The surface we are looking at belongs to a DUF2171 domain-containing protein from a Nitrososphaerota archaeon. It is a patch of strands and loops, where acidic side chains lie among aromatic rings and aliphatic groups. Our binder is a nanobody of 125 residues.

Here is the target: MRTSDNIDIGDVDRIGNEFVIVRDGFVHIHIYYIPKQYLTHYDGSSLWIAVPSDLVSVKFERKSEPTKEEIDMLVSEASHQPPTI

And here is the starting nanobody: QVQLVESGGGSVQAGGSLRLSCAASGKTFGINYMGWFRQAPGKEREGVAALKIGSDKKYYADSVKGRFTVSLDNAKNTVYLQMNSLKPEDTALYYCAAEKKSLLDGYSATYETYWGQGTQVTVSA

In silico complex, binder last:
Amino acid sequence: MRTSDNIDIGDVDRIGNEFVIVRDGFVHIHIYYIPKQYLTHYDGSSLWIAVPSDLVSVKFERKSEPTKEEIDMLVSEASHQPPTI
Amino acid sequence: QVQLVESGGGSVQAGGSLRLSCAASGKTFGINYMGWFRQAPGKEREGVAALKIGSDKKYYADSVKGRFTVSLDNAKNTVYLQMNSLKPEDTALYYCAAEKKSLLDGYSATYETYWGQGTQVTVSA
């Protein structure tokens, strides 16, 4: 998966109902729960998102699956305003 | 379906160097990561270093940054760990590991980790 600034943030682990789950690393694993509203396109090799790399870990990194409250907040934010640094 | 064979372990004095090798064989298509873990007696296994196959991305534990270097020989399906400035606390059984990624249905992935038998590294004061 590539960010708006063309940074590889890992591989698609799962496509859920509201999120794409992205997994990065092997020694230290980072899991990103990215609302589908940020998906822009697939170029035949990578899935792209409308988020700069600096925001991905701040906004979307989780140690476990988000709670329903967190899901609703992230989806609401994604629908009204993309995250900015 | 993937076999990993480590070599290059041994005993060395503090400040010395060793180079570990791990050769992968069998059904190696789809390996996404290769790397090194270690376990000292009575301690939990910890990640040491890894690289992403087909990428420049490399990962190091903080305790080994600047001292250890992971590298890959694609032609031999072999990953290396160059260990410099060795300390007694680096004494452990070192395991090669590989992660194979498989797609289930185009919507989700599964991951399988393969382990070598380990090679002993002992660092004397």

Numbering runs sequentially along each chain, without an antibody scheme, and CDR1, CDR2 and CDR3 are the nanobody's variable loops. Every structure here is predicted, and every outcome is computed from the modelled interface rather than measured. Each mutant is made from the best design so far. We begin with a nanobody that cannot be placed on the target with any confidence.

## Mutant 1: positions 35 and 107

Benchmarked against the starting design, Gly35→Lys + Tyr107→Met ranks higher for predicted binding. The nanobody now settles into a definite position. Lys35, in CDR1, rests against the target's Phe26, although it also comes near the like charge of the target's Arg23. Met107, in CDR3, makes a backbone-to-backbone hydrogen bond with the target's Ile15. We cannot divide the credit, and both substitutions go forward.

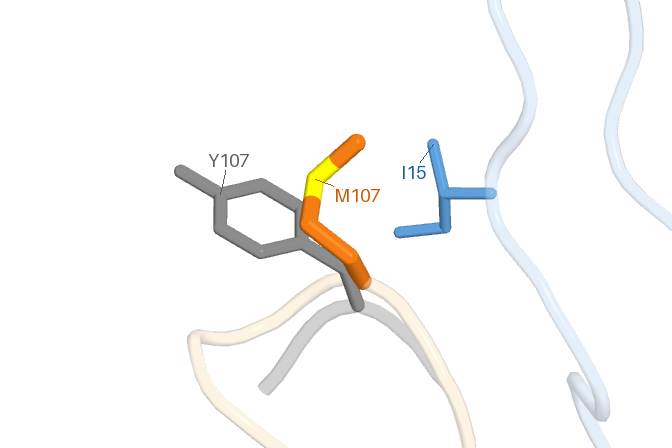
Tyr107→Met is shown beside the target's Ile15, with the old side chain gray, the new one orange and the target blue. Throughout, dashed lines are the polar contacts of just the one model drawn; the discussion ignores those that don't recur across predictions.

## Mutant 2: positions 59 and 106

After Tyr59→Phe + Gly106→Glu, the nanobody is predicted to bind more tightly. Without its hydroxyl, position 59 in CDR2 gives up a hydrogen bond to the target's Asp24, but the ring still lies against target residues Gly25 and Phe26. In CDR3, Gly106 only grazed the target's Ile15, whereas Glu106 leans on the target's Tyr42.

Other contacts rearrange too. The binder's Lys101 gains a salt bridge to the target's Asp11, and the binder's Gly54 a backbone hydrogen bond to the target's Arg2. Meanwhile, the binder's Tyr33 loses its hydrogen bond and packing with Asp11, and its Lys52 loses a hydrogen bond to the target's Gly10 backbone. We keep both substitutions.

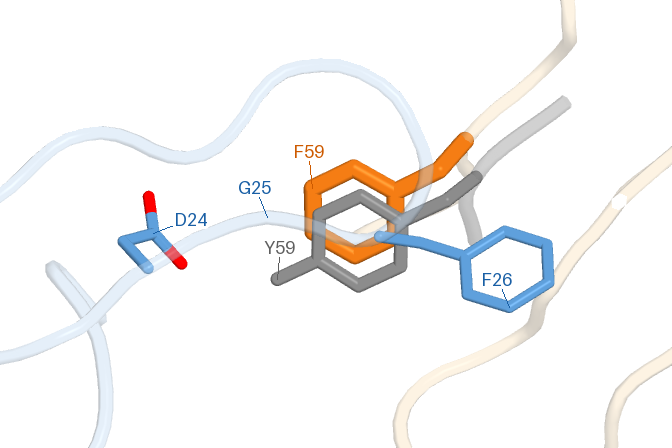
Tyr59→Phe appears with the target's Asp24, Gly25 and Phe26.

## Mutant 3: positions 33 and 59

For Tyr33→Asn + Phe59→Trp, the model expects binding to fall sharply. Tyr33, in CDR1, only brushed the target's Asp11, Asp24 and Gly25, while Phe59 covered the target's Gly25 and Phe26. The mutant has no reliable placement. Tryptophan may be too bulky there, though losing the tyrosine could also matter.

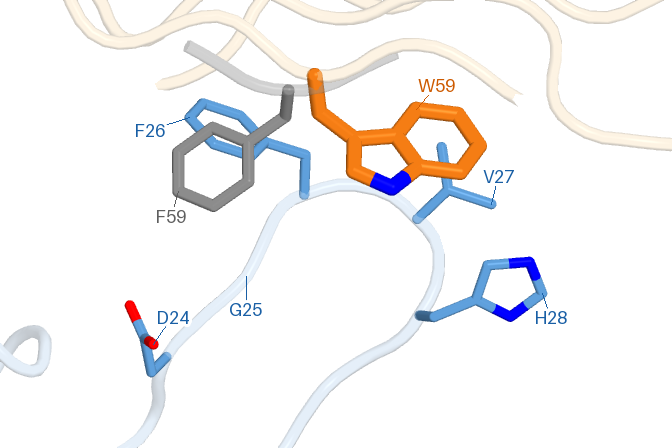
Phe59→Trp is drawn with target residues Asp24 through His28.

## Mutant 4: position 105

Between the best design so far and the Asp105→Asn mutant, the better predicted binder is the former, by far. Asp105, in CDR3, has no lasting contact with the target, yet swapping its carboxylate for a neutral amide leaves the docking uncertain. The contacts do not explain this; perhaps the charge helps shape the loop.

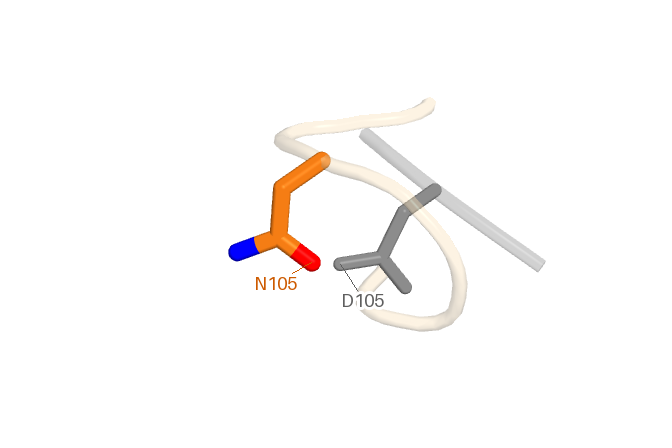
Asp105→Asn is laid onto the earlier design's pose, with no target residue close enough to draw.

## Mutant 5: position 106

The Glu106→Leu mutant is expected to bind the target less avidly than the best design so far. Both side chains rest on the target's Tyr42, so that contact alone does not explain the difference. This part of CDR3 may prefer a polar or charged tip to a purely greasy one. Glu106 stays.

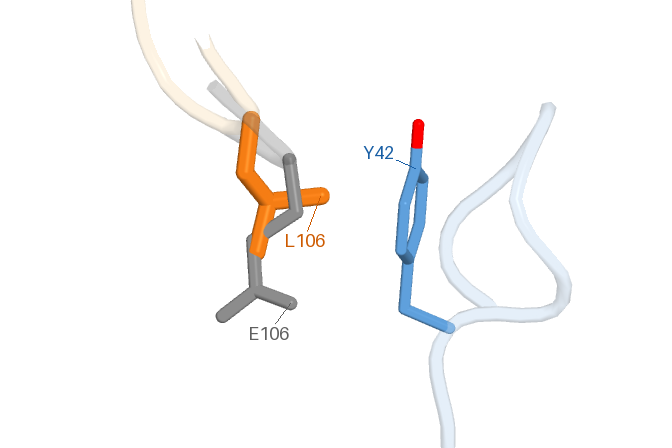
Glu106→Leu is seen next to the target's Tyr42.

## Mutant 6: positions 55 and 103

After Ser55→Leu + Leu103→Phe, the binder shows a large loss in computed affinity. Ser55, in CDR2, sat against the target's Asp8, and Leu103, in CDR3, skimmed the target's Tyr42 and Gly44. Now no convincing complex emerges. Leucine is plausibly a poor neighbor for an aspartate, but the larger ring at 103 may share the blame.

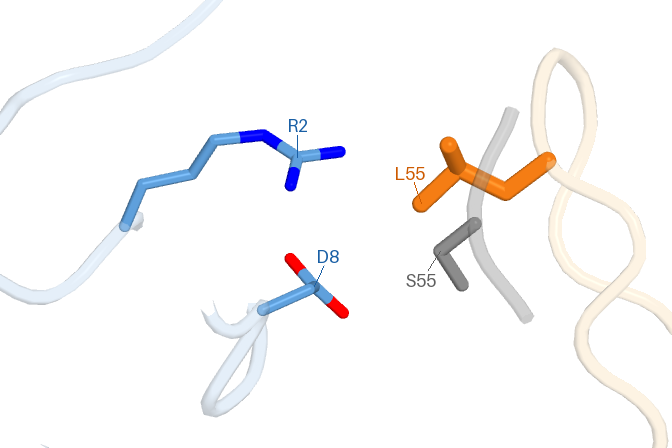
Ser55→Leu is shown with the target's Arg2 and Asp8.

## Mutant 7: positions 50 and 54

Set against the best design so far, Ala50→Ile + Gly54→Ser ranks far lower for predicted binding. These small CDR2 residues both had partners: Ala50 touched the target's Phe26, and the Gly54 backbone hydrogen-bonded to the target's Arg2. With both enlarged, the nanobody's position is unresolved. Crowding is one possible cause, and the loss of glycine's backbone freedom is another.

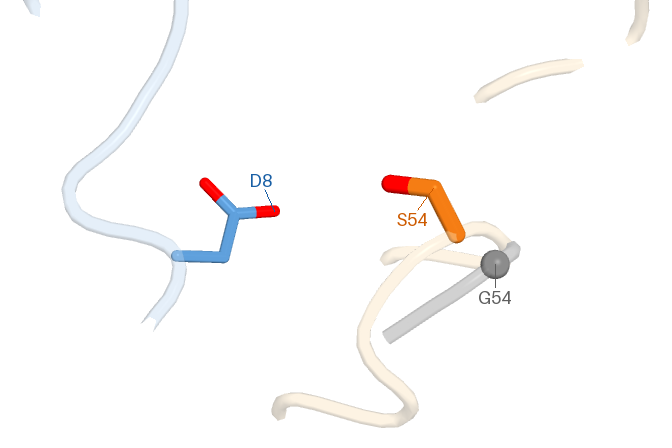
Gly54→Ser is overlaid on the earlier design's pose, near the target's Asp8.

## Mutant 8: positions 35 and 55

After Lys35→Met + Ser55→Arg, the nanobody is predicted to bind much more loosely. Lys35 lay against the target's Phe26 and Ser55 against its Asp8, and the replacements yield no dependable arrangement. You might expect arginine to suit a nearby aspartate, but opposite charges need room to pair, and serine's site may not offer it. We cannot separate that from the change at 35.

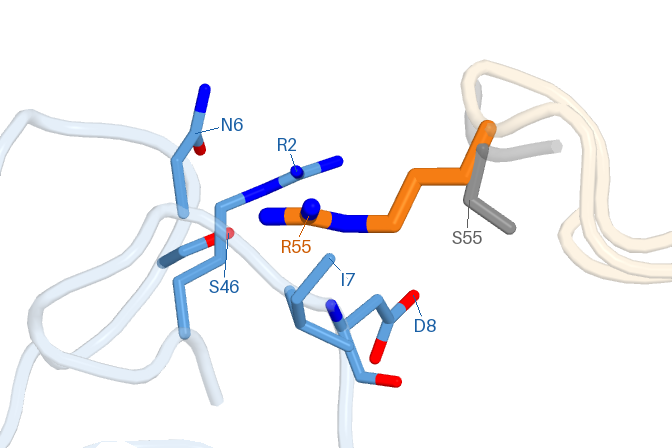
Ser55→Arg is laid onto the earlier design's pose among the target's Arg2, Asn6, Ile7, Asp8 and Ser46.

## Mutant 9: positions 33 and 52

For Tyr33→Arg + Lys52→Arg, the model expects a steep drop in binding. Tyr33 made only glancing contact, but Lys52, in CDR2, formed salt bridges with the target's Asp8 and Asp11. The mutant keeps that positive charge and adds another, yet cannot be placed reliably. Extra positive charge facing an acidic patch is apparently not enough.

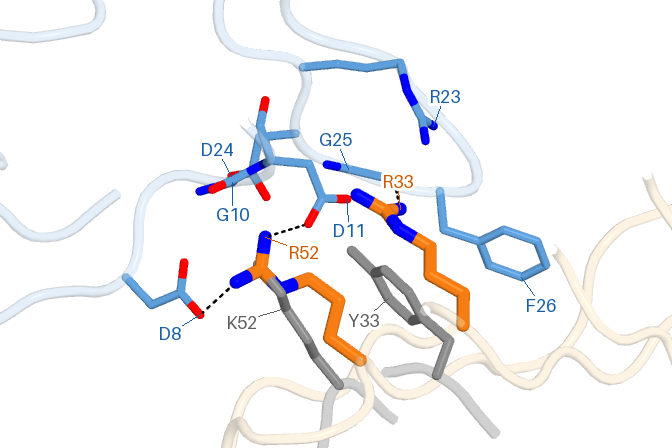
Tyr33→Arg + Lys52→Arg appears with the target's Asp8, Gly10, Asp11 and Arg23 through Phe26.

## Mutant 10: positions 35 and 107

Of the two, the best design so far and the Lys35→Gly + Met107→Tyr mutant, neither is clearly the better predicted binder. This reverses our first substitutions, and the nanobody shifts on the target. Gly35 scarcely reaches the target's Phe26, where Lys35 rested. Met107 lay against the target's Ile15 and Leu47; Tyr107 keeps the Ile15 packing and adds a backbone hydrogen bond to it.

The binder's Tyr33 now settles on the target's Gly25 and Phe26, hydrogen-bonding to the Gly25 backbone. In exchange, binder residues Ala50 and Lys52 lose their packing on the target's Phe26 and Asp8, respectively, and the binder's Gly54 loses its bond to the target's Arg2. These trades seem to cancel, and we continue with Lys35 and Met107.

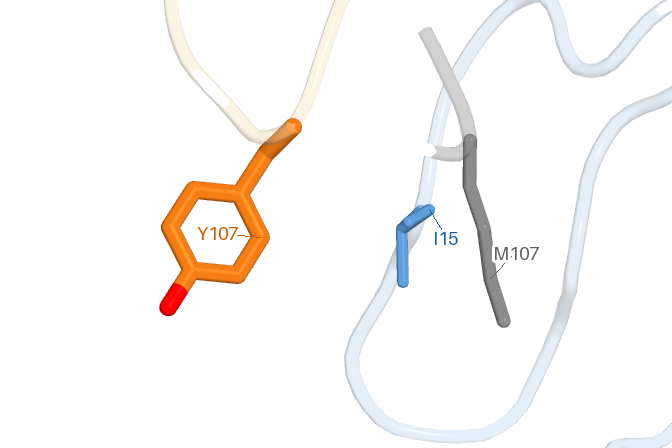
Met107→Tyr is shown by the target's Ile15, with the old binder laid onto the new pose.

## Mutant 11: positions 50 and 52

The Ala50→Tyr + Lys52→Leu mutant should, by prediction, bind far less avidly than the best design so far. Leucine cannot reproduce the lysine's salt bridges to the target's Asp8 and Asp11, and tyrosine puts a ring where a methyl group met the target's Phe26. Either could explain why no clear binding mode survives.

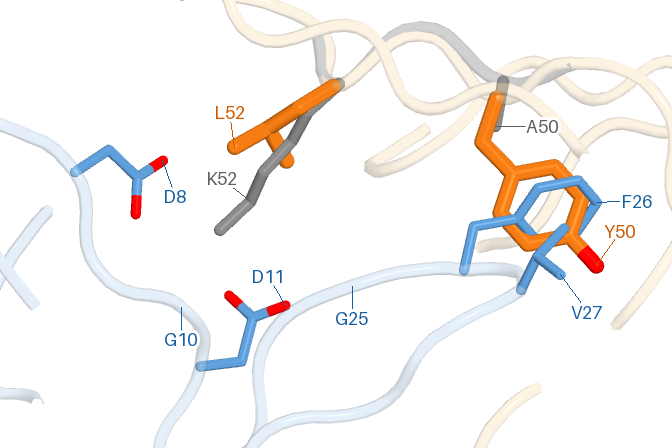
Ala50→Tyr + Lys52→Leu is overlaid on the earlier design's pose with the target's Asp8, Gly10, Asp11 and Gly25 through Val27.

## Mutant 12: positions 59 and 106

After Phe59→Ala + Glu106→Asp, the binder suffers a large loss in modelled affinity. Both side chains shrink: alanine removes the ring that covered the target's Gly25 and Phe26, and aspartate has less reach toward the target's Tyr42. The docking becomes doubtful, possibly through lost packing at either site.

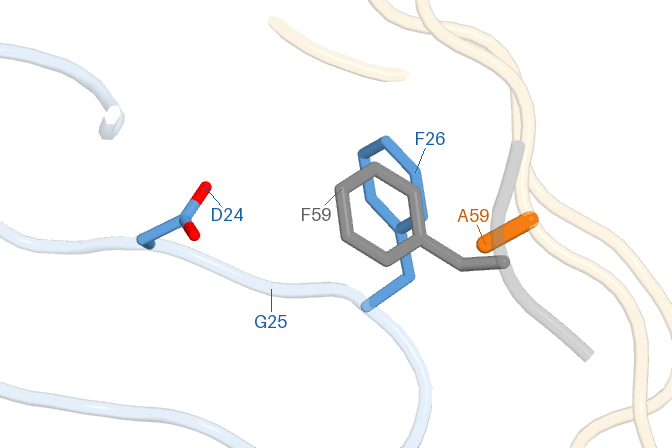
Phe59→Ala is drawn beside the target's Asp24, Gly25 and Phe26.

## Mutant 13: positions 59 and 103

Compared with the best design so far, Phe59→Val + Leu103→Gln ranks much lower for predicted binding. No trustworthy placement remains. Valine lacks the flat face that phenylalanine offered the target's Gly25 and Phe26. Since Leu103 met the target only lightly, position 59 is the likelier cause, although this pair cannot prove it.

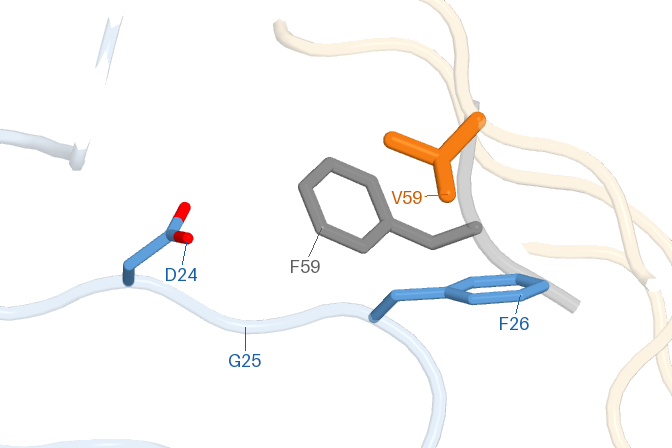
Phe59→Val is seen with the target's Asp24, Gly25 and Phe26.

## Mutant 14: positions 33 and 50

For Tyr33→Lys + Ala50→Leu, binding is expected to fall a long way. Tyr33 had only faint contacts, Ala50 sat against the target's Phe26, and the mutant finds no settled position. Isoleucine, tyrosine and leucine at 50 have now all accompanied large losses. That suggests a tight space, though each came with another substitution.

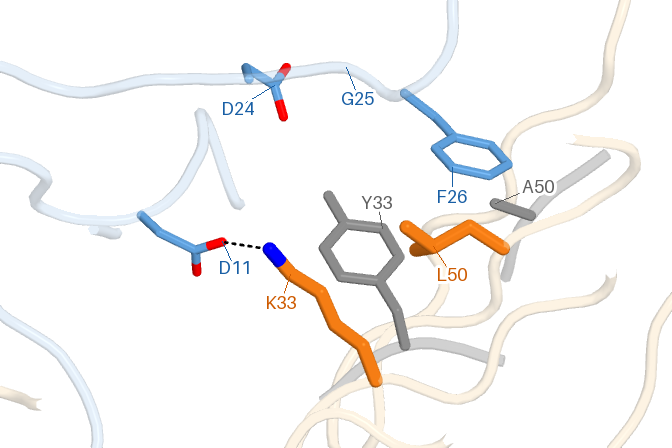
Tyr33→Lys + Ala50→Leu appears with the target's Asp11, Asp24, Gly25 and Phe26.

## Mutant 15: position 32

Between the best design so far and the Asn32→Gln mutant, the prediction strongly favors the former. Asn32, in CDR1, hydrogen-bonded to the target's Asp11. Glutamine carries the same amide just one methylene farther out, yet the complex is no longer well defined. We can infer that reach matters here as well as chemistry.

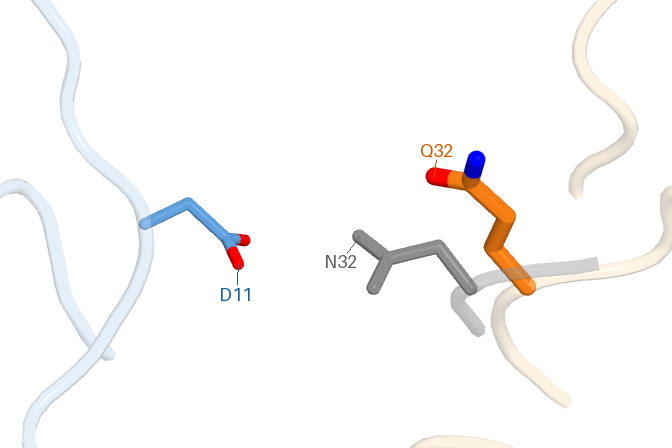
Asn32→Gln is shown next to the target's Asp11.

## Mutant 16: position 111

The Tyr111→Phe mutant is expected to bind more avidly than the best design so far. Tyr111, in CDR3, only grazed the target's Asp11 and Val12, whereas Phe111 sits against Asp11. Removing the hydroxyl probably lets the ring settle closer to that strand. This substitution comes alone, so it earns the credit, and we carry it forward.

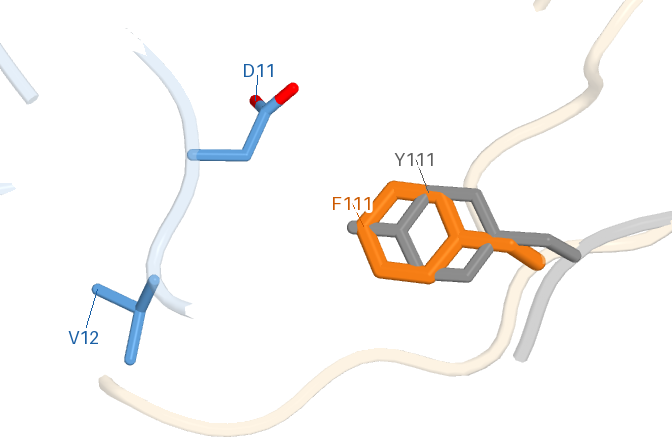
Tyr111→Phe is drawn with the target's Asp11 and Val12.

## Mutant 17: positions 30 and 57

After Gly30→Asn + Lys57→Arg, the binder shows a gain in predicted affinity over the best design so far. Lys57, in CDR2, lay against the target's Asp8, hydrogen-bonded to its backbone and formed a salt bridge with the target's Asp24. Arg57 keeps all of this and also pairs with the charge of Asp8, a job suited to its broad guanidinium group.

Elsewhere, the binder's Gly54 loses its hydrogen bond to the target's Arg2. Position 30, in CDR1, has no persistent target contact before or after, so arginine is the more plausible contributor, though it is not tested alone. Both substitutions stay.

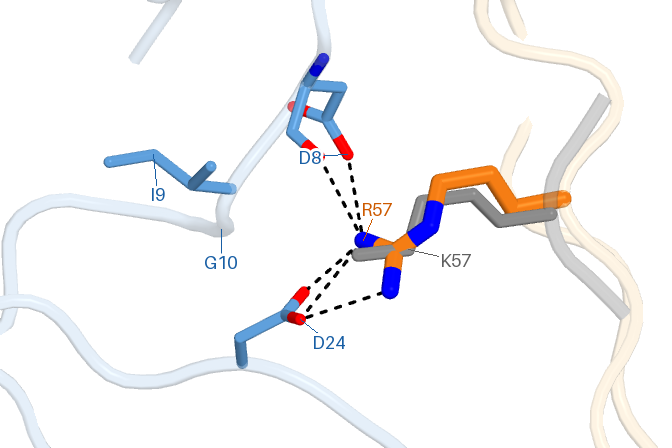
Lys57→Arg appears among the target's Asp8, Ile9, Gly10 and Asp24.

## Mutant 18: positions 32 and 52

Benchmarked against the best design so far, Asn32→His + Lys52→Tyr ranks far lower for computed binding. Both original residues engaged the target's Asp11, and Lys52 also paired with the target's Asp8. With rings in their place, the nanobody cannot be positioned securely, perhaps because the fit and charge facing those aspartates change together.

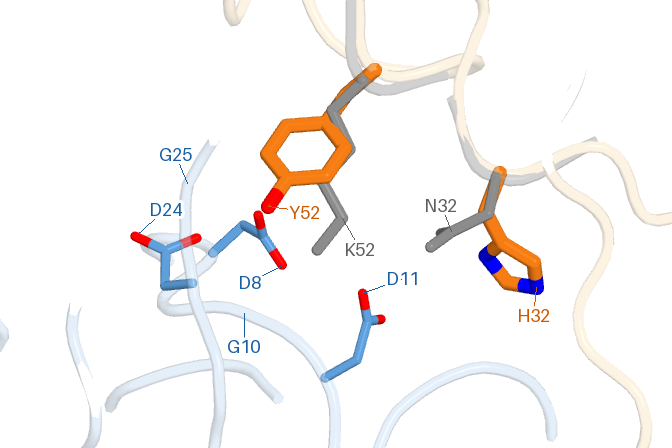
Asn32→His + Lys52→Tyr is laid onto the earlier design's pose with the target's Asp8, Gly10, Asp11, Asp24 and Gly25.

## Mutant 19: position 59

After Phe59→Leu, the nanobody is predicted to bind far more loosely. Phe59 rested on the target's Gly25 and Phe26, and leucine gives no credible docking. Here position 59 changes alone, so hydrophobicity appears insufficient. Tyrosine and phenylalanine both supported a defined complex, while the mutants carrying tryptophan, alanine, valine or leucine did not, which points to a six-membered aromatic ring of just this size.

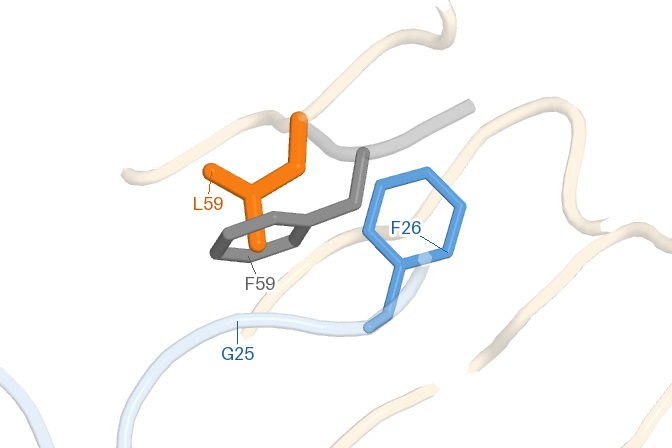
Phe59→Leu is shown against the target's Gly25 and Phe26.

## The resulting design

The best design overall is mutant 17, which carries Gly30→Asn + Gly35→Lys + Lys57→Arg + Tyr59→Phe + Gly106→Glu + Tyr107→Met + Tyr111→Phe. Its predicted binding is far better than the starting design's, with moderate confidence in the modelled interface.

Here is its sequence: QVQLVESGGGSVQAGGSLRLSCAASGKTFNINYMKWFRQAPGKEREGVAALKIGSDRKFYADSVKGRFTVSLDNAKNTVYLQMNSLKPEDTALYYCAAEKKSLLDEMSATFETYWGQGTQVTVSA

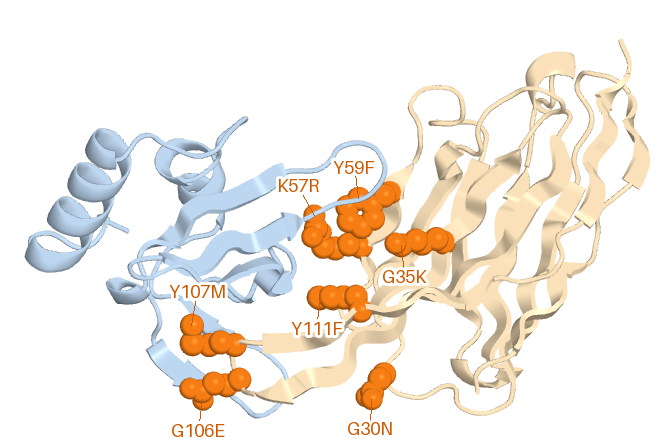
The whole final complex shows the target in pale blue and the binder in pale orange, with side chains that differ from the start as orange spheres.

So what does this target want? Facing its Asp8, Asp11 and Asp24, the predictions favor well-placed positive and polar side chains: the binder's Lys52, Arg57 and Lys101 for salt bridges, and the short amide of Asn32 for a hydrogen bond. Phenylalanine is preferred to tyrosine beside them at 111.

Around the target's Phe26, they favor a phenyl ring at binder position 59 and probably a small residue at 50. The binder's Lys35 and framework Phe37 complete that packing, and its framework Asp62 hydrogen-bonds to the target's His28. In CDR3, glutamate at 106 does better than leucine against the target's Tyr42, and Met107 covers the target's Ile15 and Leu47, although positions 35 and 107 can revert together at little predicted cost.

The predictions argue against lengthening the binder's Asn32, trading the ring at 59 for an aliphatic side chain, or neutralizing Asp105, despite its lack of a steady target contact. More tentatively, since these changes came in pairs, they discourage replacing the binder's Tyr33 or Lys52 and adding bulk at 50, 54 or 55.